# Side-chain variation in a minibinder against a bacterial ABM domain-containing protein

The target was a bacterial ABM domain-containing protein, and the sequence used may represent a single domain of it.

Target sequence: MIHTTTVTLAPADVLARAQQFFADRVPHAAAFVEKSGPTFLTLRGQGGEEVVFGVWTDSENGVTRVRASTLFFDQAIDRFFSTLPLASQVEVA

Starting minibinder (94 residues): SALRRAKADVRAVQAQTFDRLVAGGDRYTKAEVLATFREQARGRPHAREMVEMFERVLDEFGLERFSHEGIFDVLMIFKREMYARLDAEAAAAQ

Backbone model:
Amino acid sequence: MIHTTTVTLAPADVLARAQQFFADRVPHAAAFVEKSGPTFLTLRGQGGEEVVFGVWTDSENGVTRVRASTLFFDQAIDRFFSTLPLASQVEVA
Amino acid sequence: SALRRAKADVRAVQAQTFDRLVAGGDRYTKAEVLATFREQARGRPHAREMVEMFERVLDEFGLERFSHEGIFDVLMIFKREMYARLDAEAAAAQ
Repeated sequence: MIHTTTVTLAPADVLARAQQFFADRVPHAAAFVEKSGPTFLTLRGQGGEEVVFGVWTDSENGVTRVRASTLFFDQAIDRFFSTLPLASQVEVA
Repeated sequence: SALRRAKADVRAVQAQTFDRLVAGGDRYTKAEVLATFREQARGRPHAREMVEMFERVLDEFGLERFSHEGIFDVLMIFKREMYARLDAEAAAAQ
């Protein structure tokens, strides 16, 4: 499923937090970095499950947009997003 | 293995293409998206197959212009289709 949010952190900070959040789940379903870049992050669980993040600046609105795709980590993505400082104008519409 | 290496190339092209396109504007033509993808695929062992697949995915998506969200989504479809193709080729070779 595709997950989206808008936050006040810079893209690099979002990706660093994502790496840490999913690494801290080591006991059962930890996901490790398979590919990383300034705006794109691929994580892979031990069973081969993927989580992919795309993160970029929406300079027109002064916010960072986050788009994530996964088949098996939907609840973990929702929990991760809840740790982020949401942009004030995103969830109104 | 050869399958693992081919999949790593797919991931590299996906990530590098996204990075290049989000650094630019937010309304690319199909031709601009495809040209950027070709640059990232150039010189890789499966470059022709990747470009052919990506172009097909772009055509099927049916947009005149692509935002960063659309680019993310077409790159995800591209990766999944290439993985499926590579897995099928590996299974047939057994």

The site lay mainly on β-strands, combining a hydrophobic surface (Phe40, Val52, Trp56) with charged residues (Glu34, Lys35, Glu50, Arg67) and a loop bearing Pro38 and Thr39. The binder faced it with helices 1 and 4. All structures and outcomes described here were computed, and none was measured. In each round, mutations were made to the running best and judged against it.

## Round 1: E69Q and M76N

Together, E69Q and M76N ranked far worse. In binder helix 4, Glu69 had rested against target Trp56 and Arg67, and Met76 against Val52 and Ser69. The variant lost both a charge and a hydrophobic side chain and could not be placed reliably, so neither mutation could be singled out.

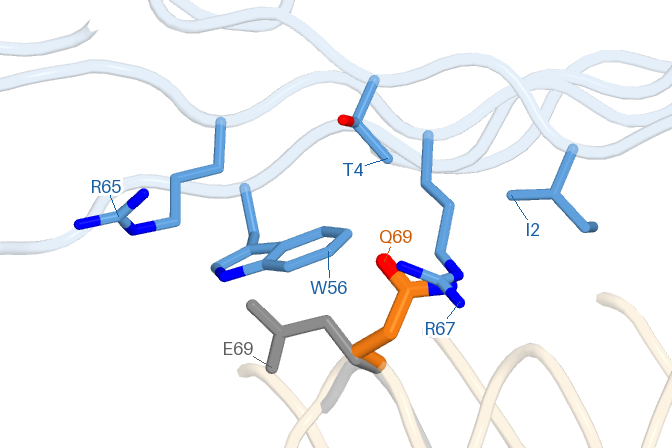
E69Q overlaid on the earlier pose near Trp56, Arg65 and Arg67, with the old side chain gray, the new orange and target residues blue. The close-ups each come from a single predicted structure, whose polar contacts are dashed; only those that persist from model to model count as bonds in the text.

## Round 2: E69N

E69N alone was predicted to bind far worse, again without a dependable binding geometry. Asparagine is shorter than glutamate and neutral, suggesting that reach or negative charge mattered beside target Arg67.

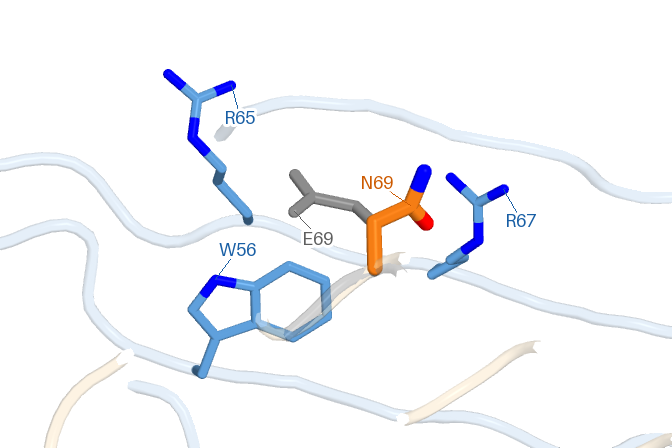
E69N overlaid on the earlier pose near target Trp56, Arg65 and Arg67.

## Round 3: Q16D

Q16D outperformed the start in silico and became the running best. Both side chains at this helix 1 position only grazed target Lys35. Contacts therefore did not explain the gain, although longer-range attraction between aspartate and lysine may have contributed.

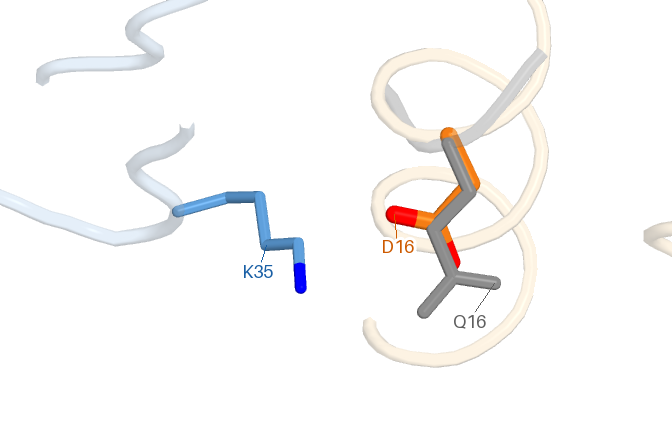
Q16D beside target Lys35.

## Round 4: A12D and Q14K

The helix 1 pair A12D and Q14K underperformed severely in silico. Binder Asp12 and Asp16 formed salt bridges with target Lys35, while Lys14 kept the glutamine's contact with target Phe40 and paired with Glu50. Binder Phe72 lost contact with target Phe53. Placing a charge against Phe40 may have cost more than the new bridges returned.

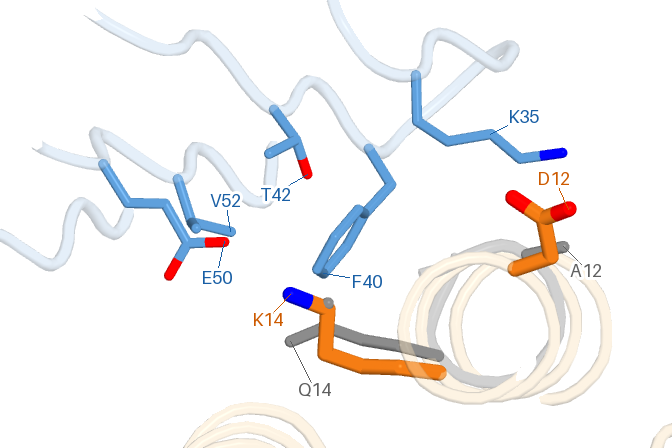
A12D and Q14K with target Lys35, Phe40 and Glu50.

## Round 5: V22I

V22I ranked worse. In helix 1, isoleucine touched target Thr39 and Trp56 just as valine had, leaving the decline unexplained by contacts. The extra methyl group may have fitted poorly.

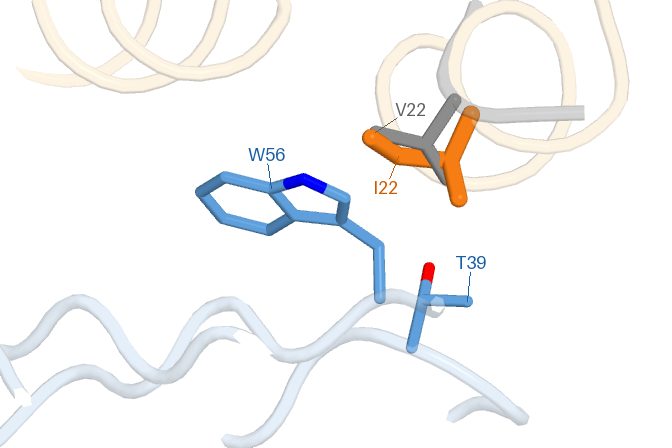
V22I beside target Thr39 and Trp56.

## Round 6: E69D and R80F

Combining E69D with R80F was predicted to be highly damaging, and the variant's placement was uncertain. In helix 4, Arg80 had hydrogen-bonded to target Ser69 and leaned on Leu71. Phenylalanine cannot make that bond, but the shortened acid beside target Trp56 and Arg67 was also a possible cause.

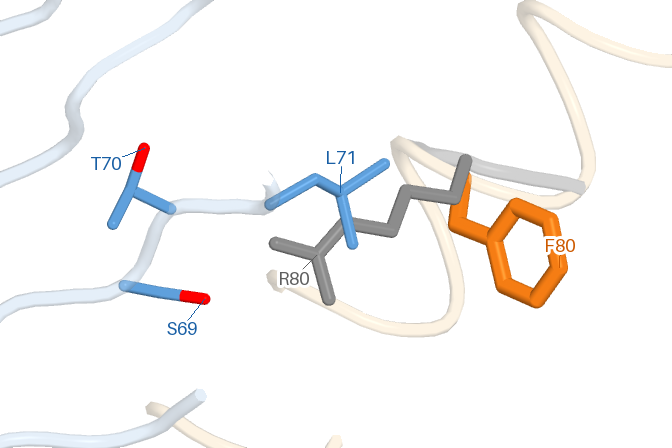
R80F overlaid on the earlier pose near target Ser69, Thr70 and Leu71.

## Round 7: M76Y and Y83R

With M76Y and Y83R in helix 4, the design ranked far worse. Tyr76 retained methionine's contacts with target Val52 and Ser69. Arg83 paired with target Glu50, whereas Tyr83 had only brushed Glu34. Binder Arg80 lost its bond to Ser69, perhaps through crowding by the new ring, though the mutations were not separated.

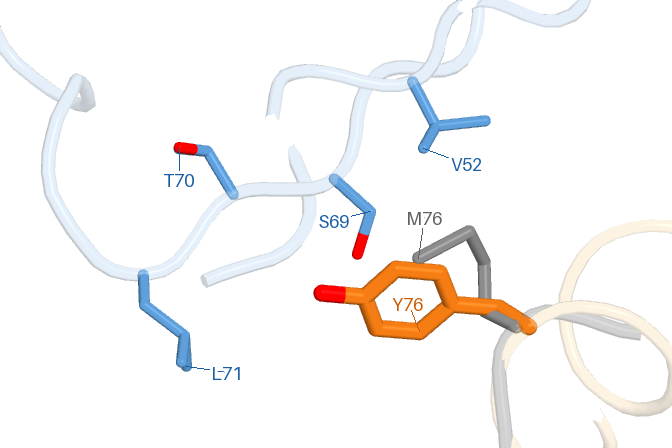
M76Y with target Val52, Ser69 and Leu71.

## Round 8: A12D and I77E

The variant carrying A12D and I77E was predicted to bind far better, and both mutations were carried forward. Where Ala12 had scarcely reached target Lys35, Asp12 formed a salt bridge, as did binder Asp16. Binder Asp19 gained a hydrogen bond to the target Phe40 backbone, while Arg80 lost its bond to Ser69. Position 77 in helix 4 made no lasting target contact before or after.

Acids around Lys35 offered a plausible explanation, but neither mutation was isolated. The presence of A12D here also made Q14K the likelier liability in round 4.

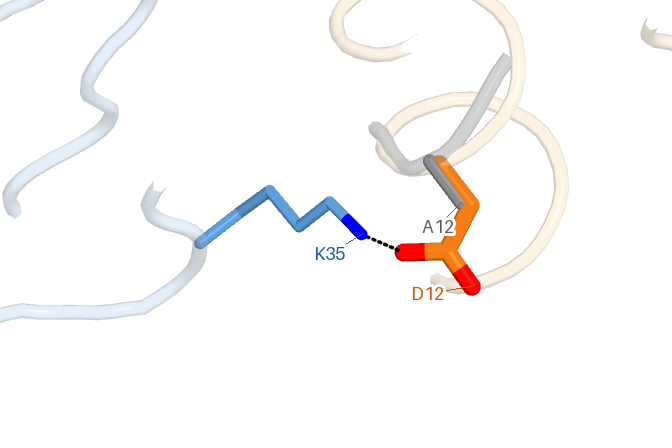
A12D beside target Lys35.

## Round 9: H68N

H68N was predicted to be tolerated, ranking about level, and was not adopted. Asparagine in helix 4 lay against target Trp56 as histidine had, suggesting that this contact did not require a ring.

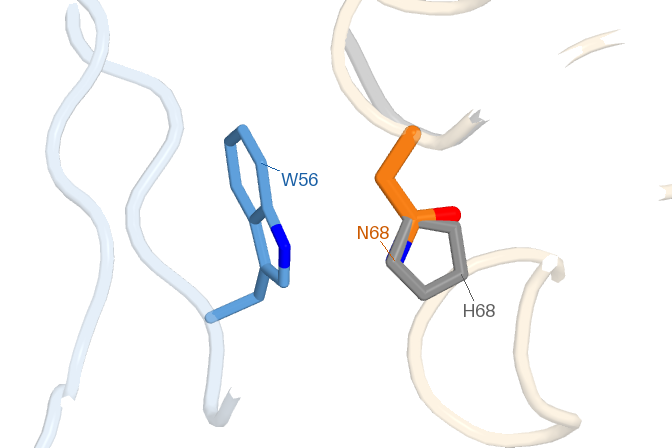
H68N beside target Trp56.

## Round 10: D19T

D19T underperformed in silico. From helix 1, threonine still touched target Pro38 and hydrogen-bonded to Thr39, but lacked aspartate's bonds to the Thr39 and Phe40 backbone. The bridge from binder Asp16 to Lys35 also disappeared. A carboxylate probably suited this loop because it can accept several hydrogen bonds at once.

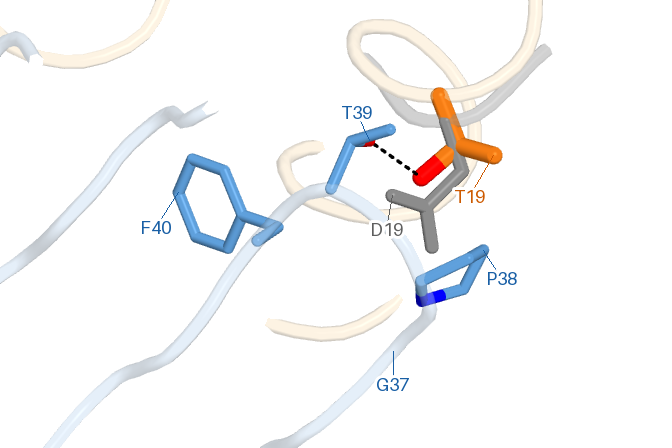
D19T with target Pro38, Thr39 and Phe40.

## Round 11: R11F and K79A

R11F with K79A ranked far worse. In helix 1, Phe11 touched target Glu34 and Arg44 but lost arginine's salt bridge to Glu34. In helix 4, Ala79 gave up lysine's bridge to target Glu50. Binder Asp19 also lost its Phe40 backbone bond. Together, these losses apparently outweighed any relief of repulsion between Arg11 and Arg44.

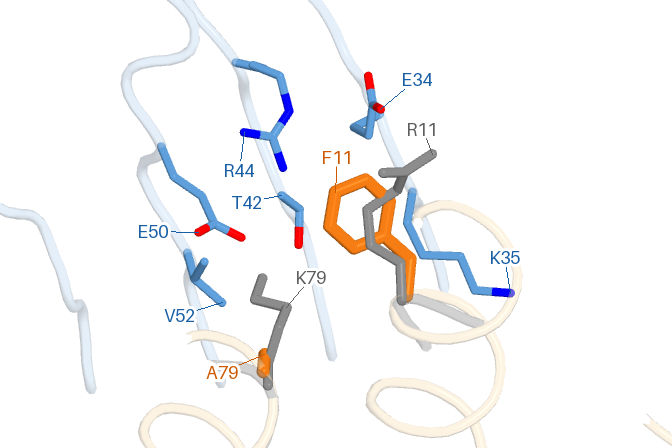
R11F and K79A with target Glu34, Arg44 and Glu50.

## Round 12: F18L

F18L was predicted to be severely damaging. From helix 1, Phe18 had spanned target Thr39, Phe40, Gly54 and Trp56, whereas leucine reached only Phe40. Binder Phe72 gained contact with Trp56, but Asp16 lost its salt bridge and Asp19 its Phe40 bond. The broad ring seemed to fill the space over Gly54 as leucine could not.

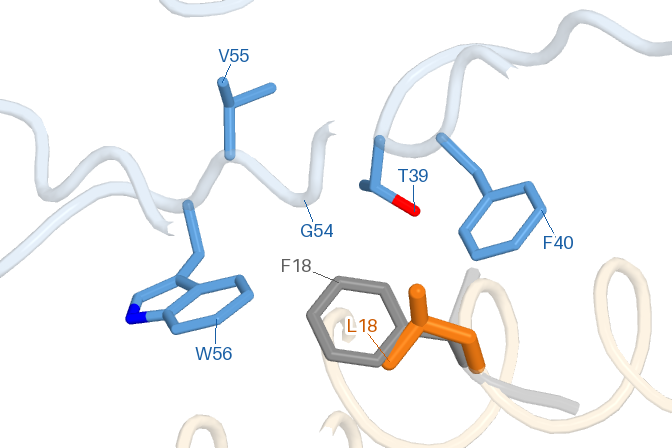
F18L with target Thr39, Phe40, Gly54 and Trp56.

## Round 13: R11K

The R11K variant was predicted to bind worse. Lysine preserved the bridge to target Glu34 and avoided the close approach to Arg44, yet binder Asp16 and Asp19 lost their respective links to Lys35 and Phe40. Charge alone appeared insufficient, and arginine's longer reach may have helped seat helix 1.

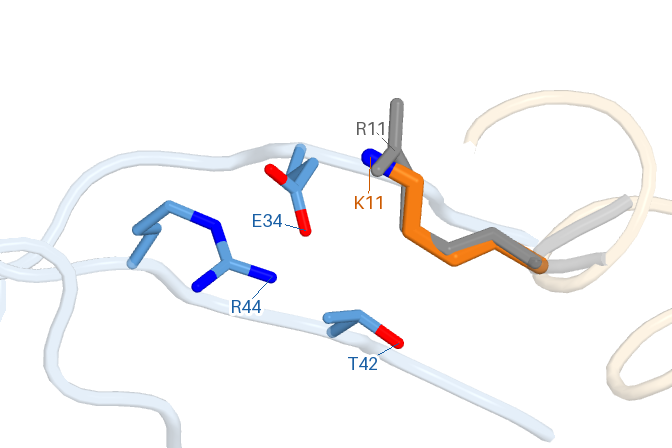
R11K with target Glu34, Thr42 and Arg44.

## Round 14: D73W

D73W ranked about the same and was not kept. This helix 4 position traded a salt bridge with target Arg67 for hydrophobic contact with Ile2. Binder Glu69 took over the Arg67 bridge and Arg11 paired with target Glu50, while Asp12 lost its bridge to Lys35. Gains and losses plausibly cancelled.

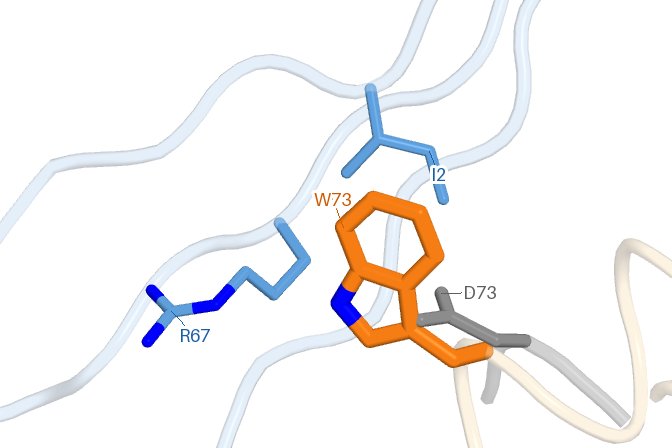
D73W with target Ile2 and Arg67.

## Round 15: Y28H

Y28H outperformed the running best in silico and replaced it. Neither residue at this binder loop position engaged the target consistently. Elsewhere, binder Tyr83 settled against target Glu50 and hydrogen-bonded to it, so the benefit was presumably indirect.

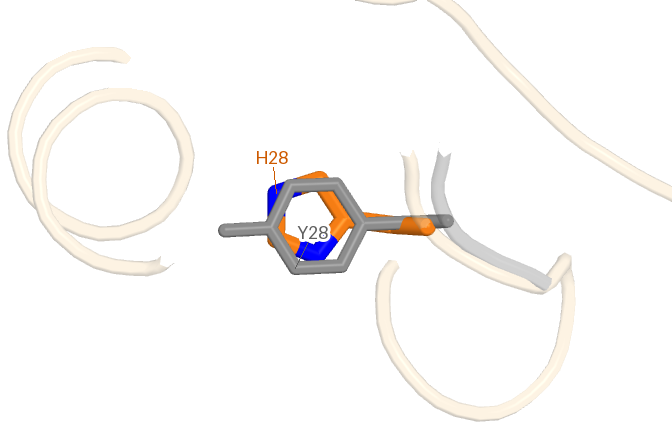
Y28H, with no target residue close enough to be drawn.

## Round 16: F18Y and D73N

F18Y and D73N jointly ranked worse. Tyr18 hydrogen-bonded to the target Val55 backbone but lost contact with Trp56. Asn73 held target Arg67 by a hydrogen bond, with the salt bridge passing to binder Glu69. Binder Phe72 and Tyr83 also lost packing against Phe53 and Glu50, respectively. Poorer packing may explain the decline, which could not be assigned to either mutation.

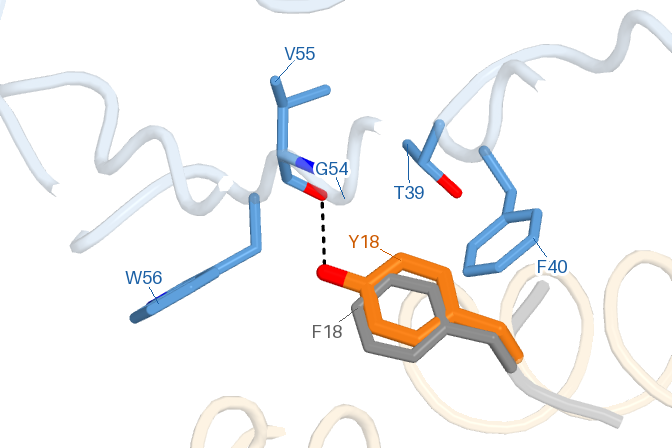
F18Y with target Phe40, Gly54, Val55 and Trp56.

## Round 17: E69D

E69D alone was predicted to bind about as well as the running best, which stayed in place. Aspartate retained contact with target Trp56 and Arg67 and formed salt bridges with Arg65 and Arg67. Set against E69N, this suggested that charge mattered more than length. It also implicated R80F in round 6, although the background had since changed.

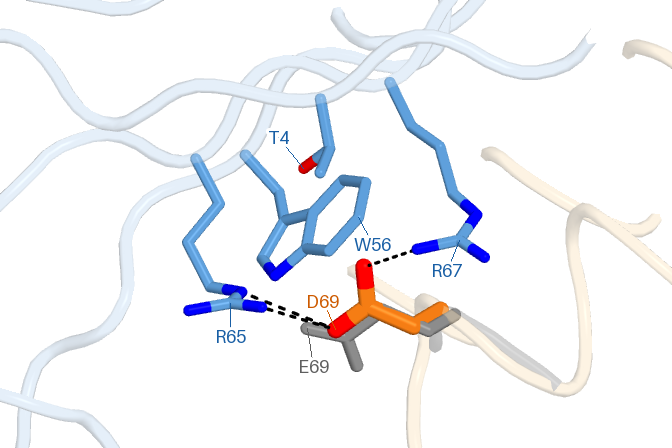
E69D with target Trp56, Arg65 and Arg67.

## Round 18: M76Q

M76Q left the ranking essentially unchanged and was not carried forward. Glutamine kept methionine's contacts with target Val52 and Ser69 and added a hydrogen bond to Ser69. A flexible side chain of similar length apparently sufficed.

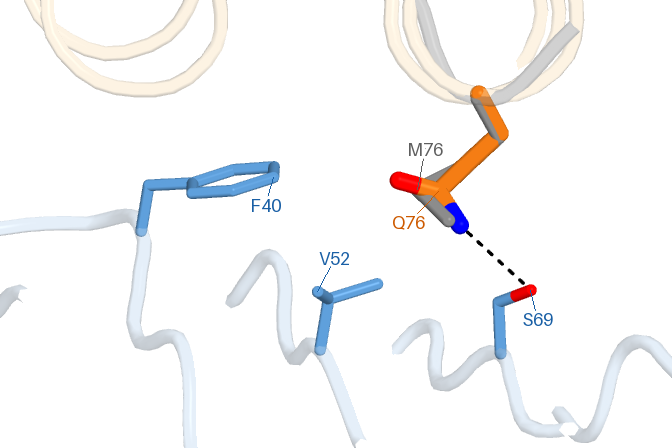
M76Q with target Phe40, Val52 and Ser69.

## The final design: A12D, Q16D, Y28H and I77E

The best design overall was the round 15 variant. It ranked far better than the start, and its interface was predicted with confidence.

Final sequence: SALRRAKADVRDVQADTFDRLVAGGDRHTKAEVLATFREQARGRPHAREMVEMFERVLDEFGLERFSHEGIFDVLMEFKREMYARLDAEAAAAQ

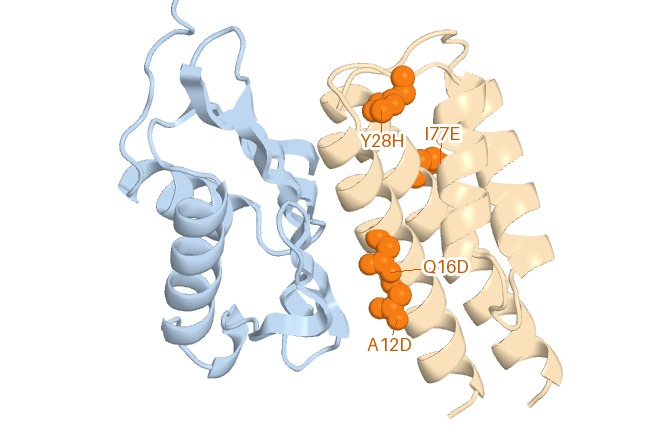
The final complex, with the target pale blue, the binder pale orange and side chains that differ from the start as orange spheres.

## What the target wants from a binder

The predictions favored an aromatic center surrounded by complementary charges. Binder Phe18 covered target Phe40, Gly54 and Trp56, while Phe72 made broad contact across the strands but was never varied. Around them, the preferred binder had aspartates at 12 and 16 facing target Lys35, Asp19 bonding to the backbone at Thr39 and Phe40, Arg11 facing Glu34, and an acid at 69 beside Arg67. Binder Lys79 and Tyr83 engaged target Glu50, though neither was tested alone. Positions 68, 73 and 76 accepted asparagine, tryptophan and glutamine, respectively.

The predictions disfavored a neutral amide at 69, leucine at 18, threonine at 19, isoleucine at 22 and lysine at 11. Lys14, Tyr76, Phe80 and Arg83 were suspect only on the evidence of paired mutations. Added salt bridges did not by themselves ensure better predicted binding.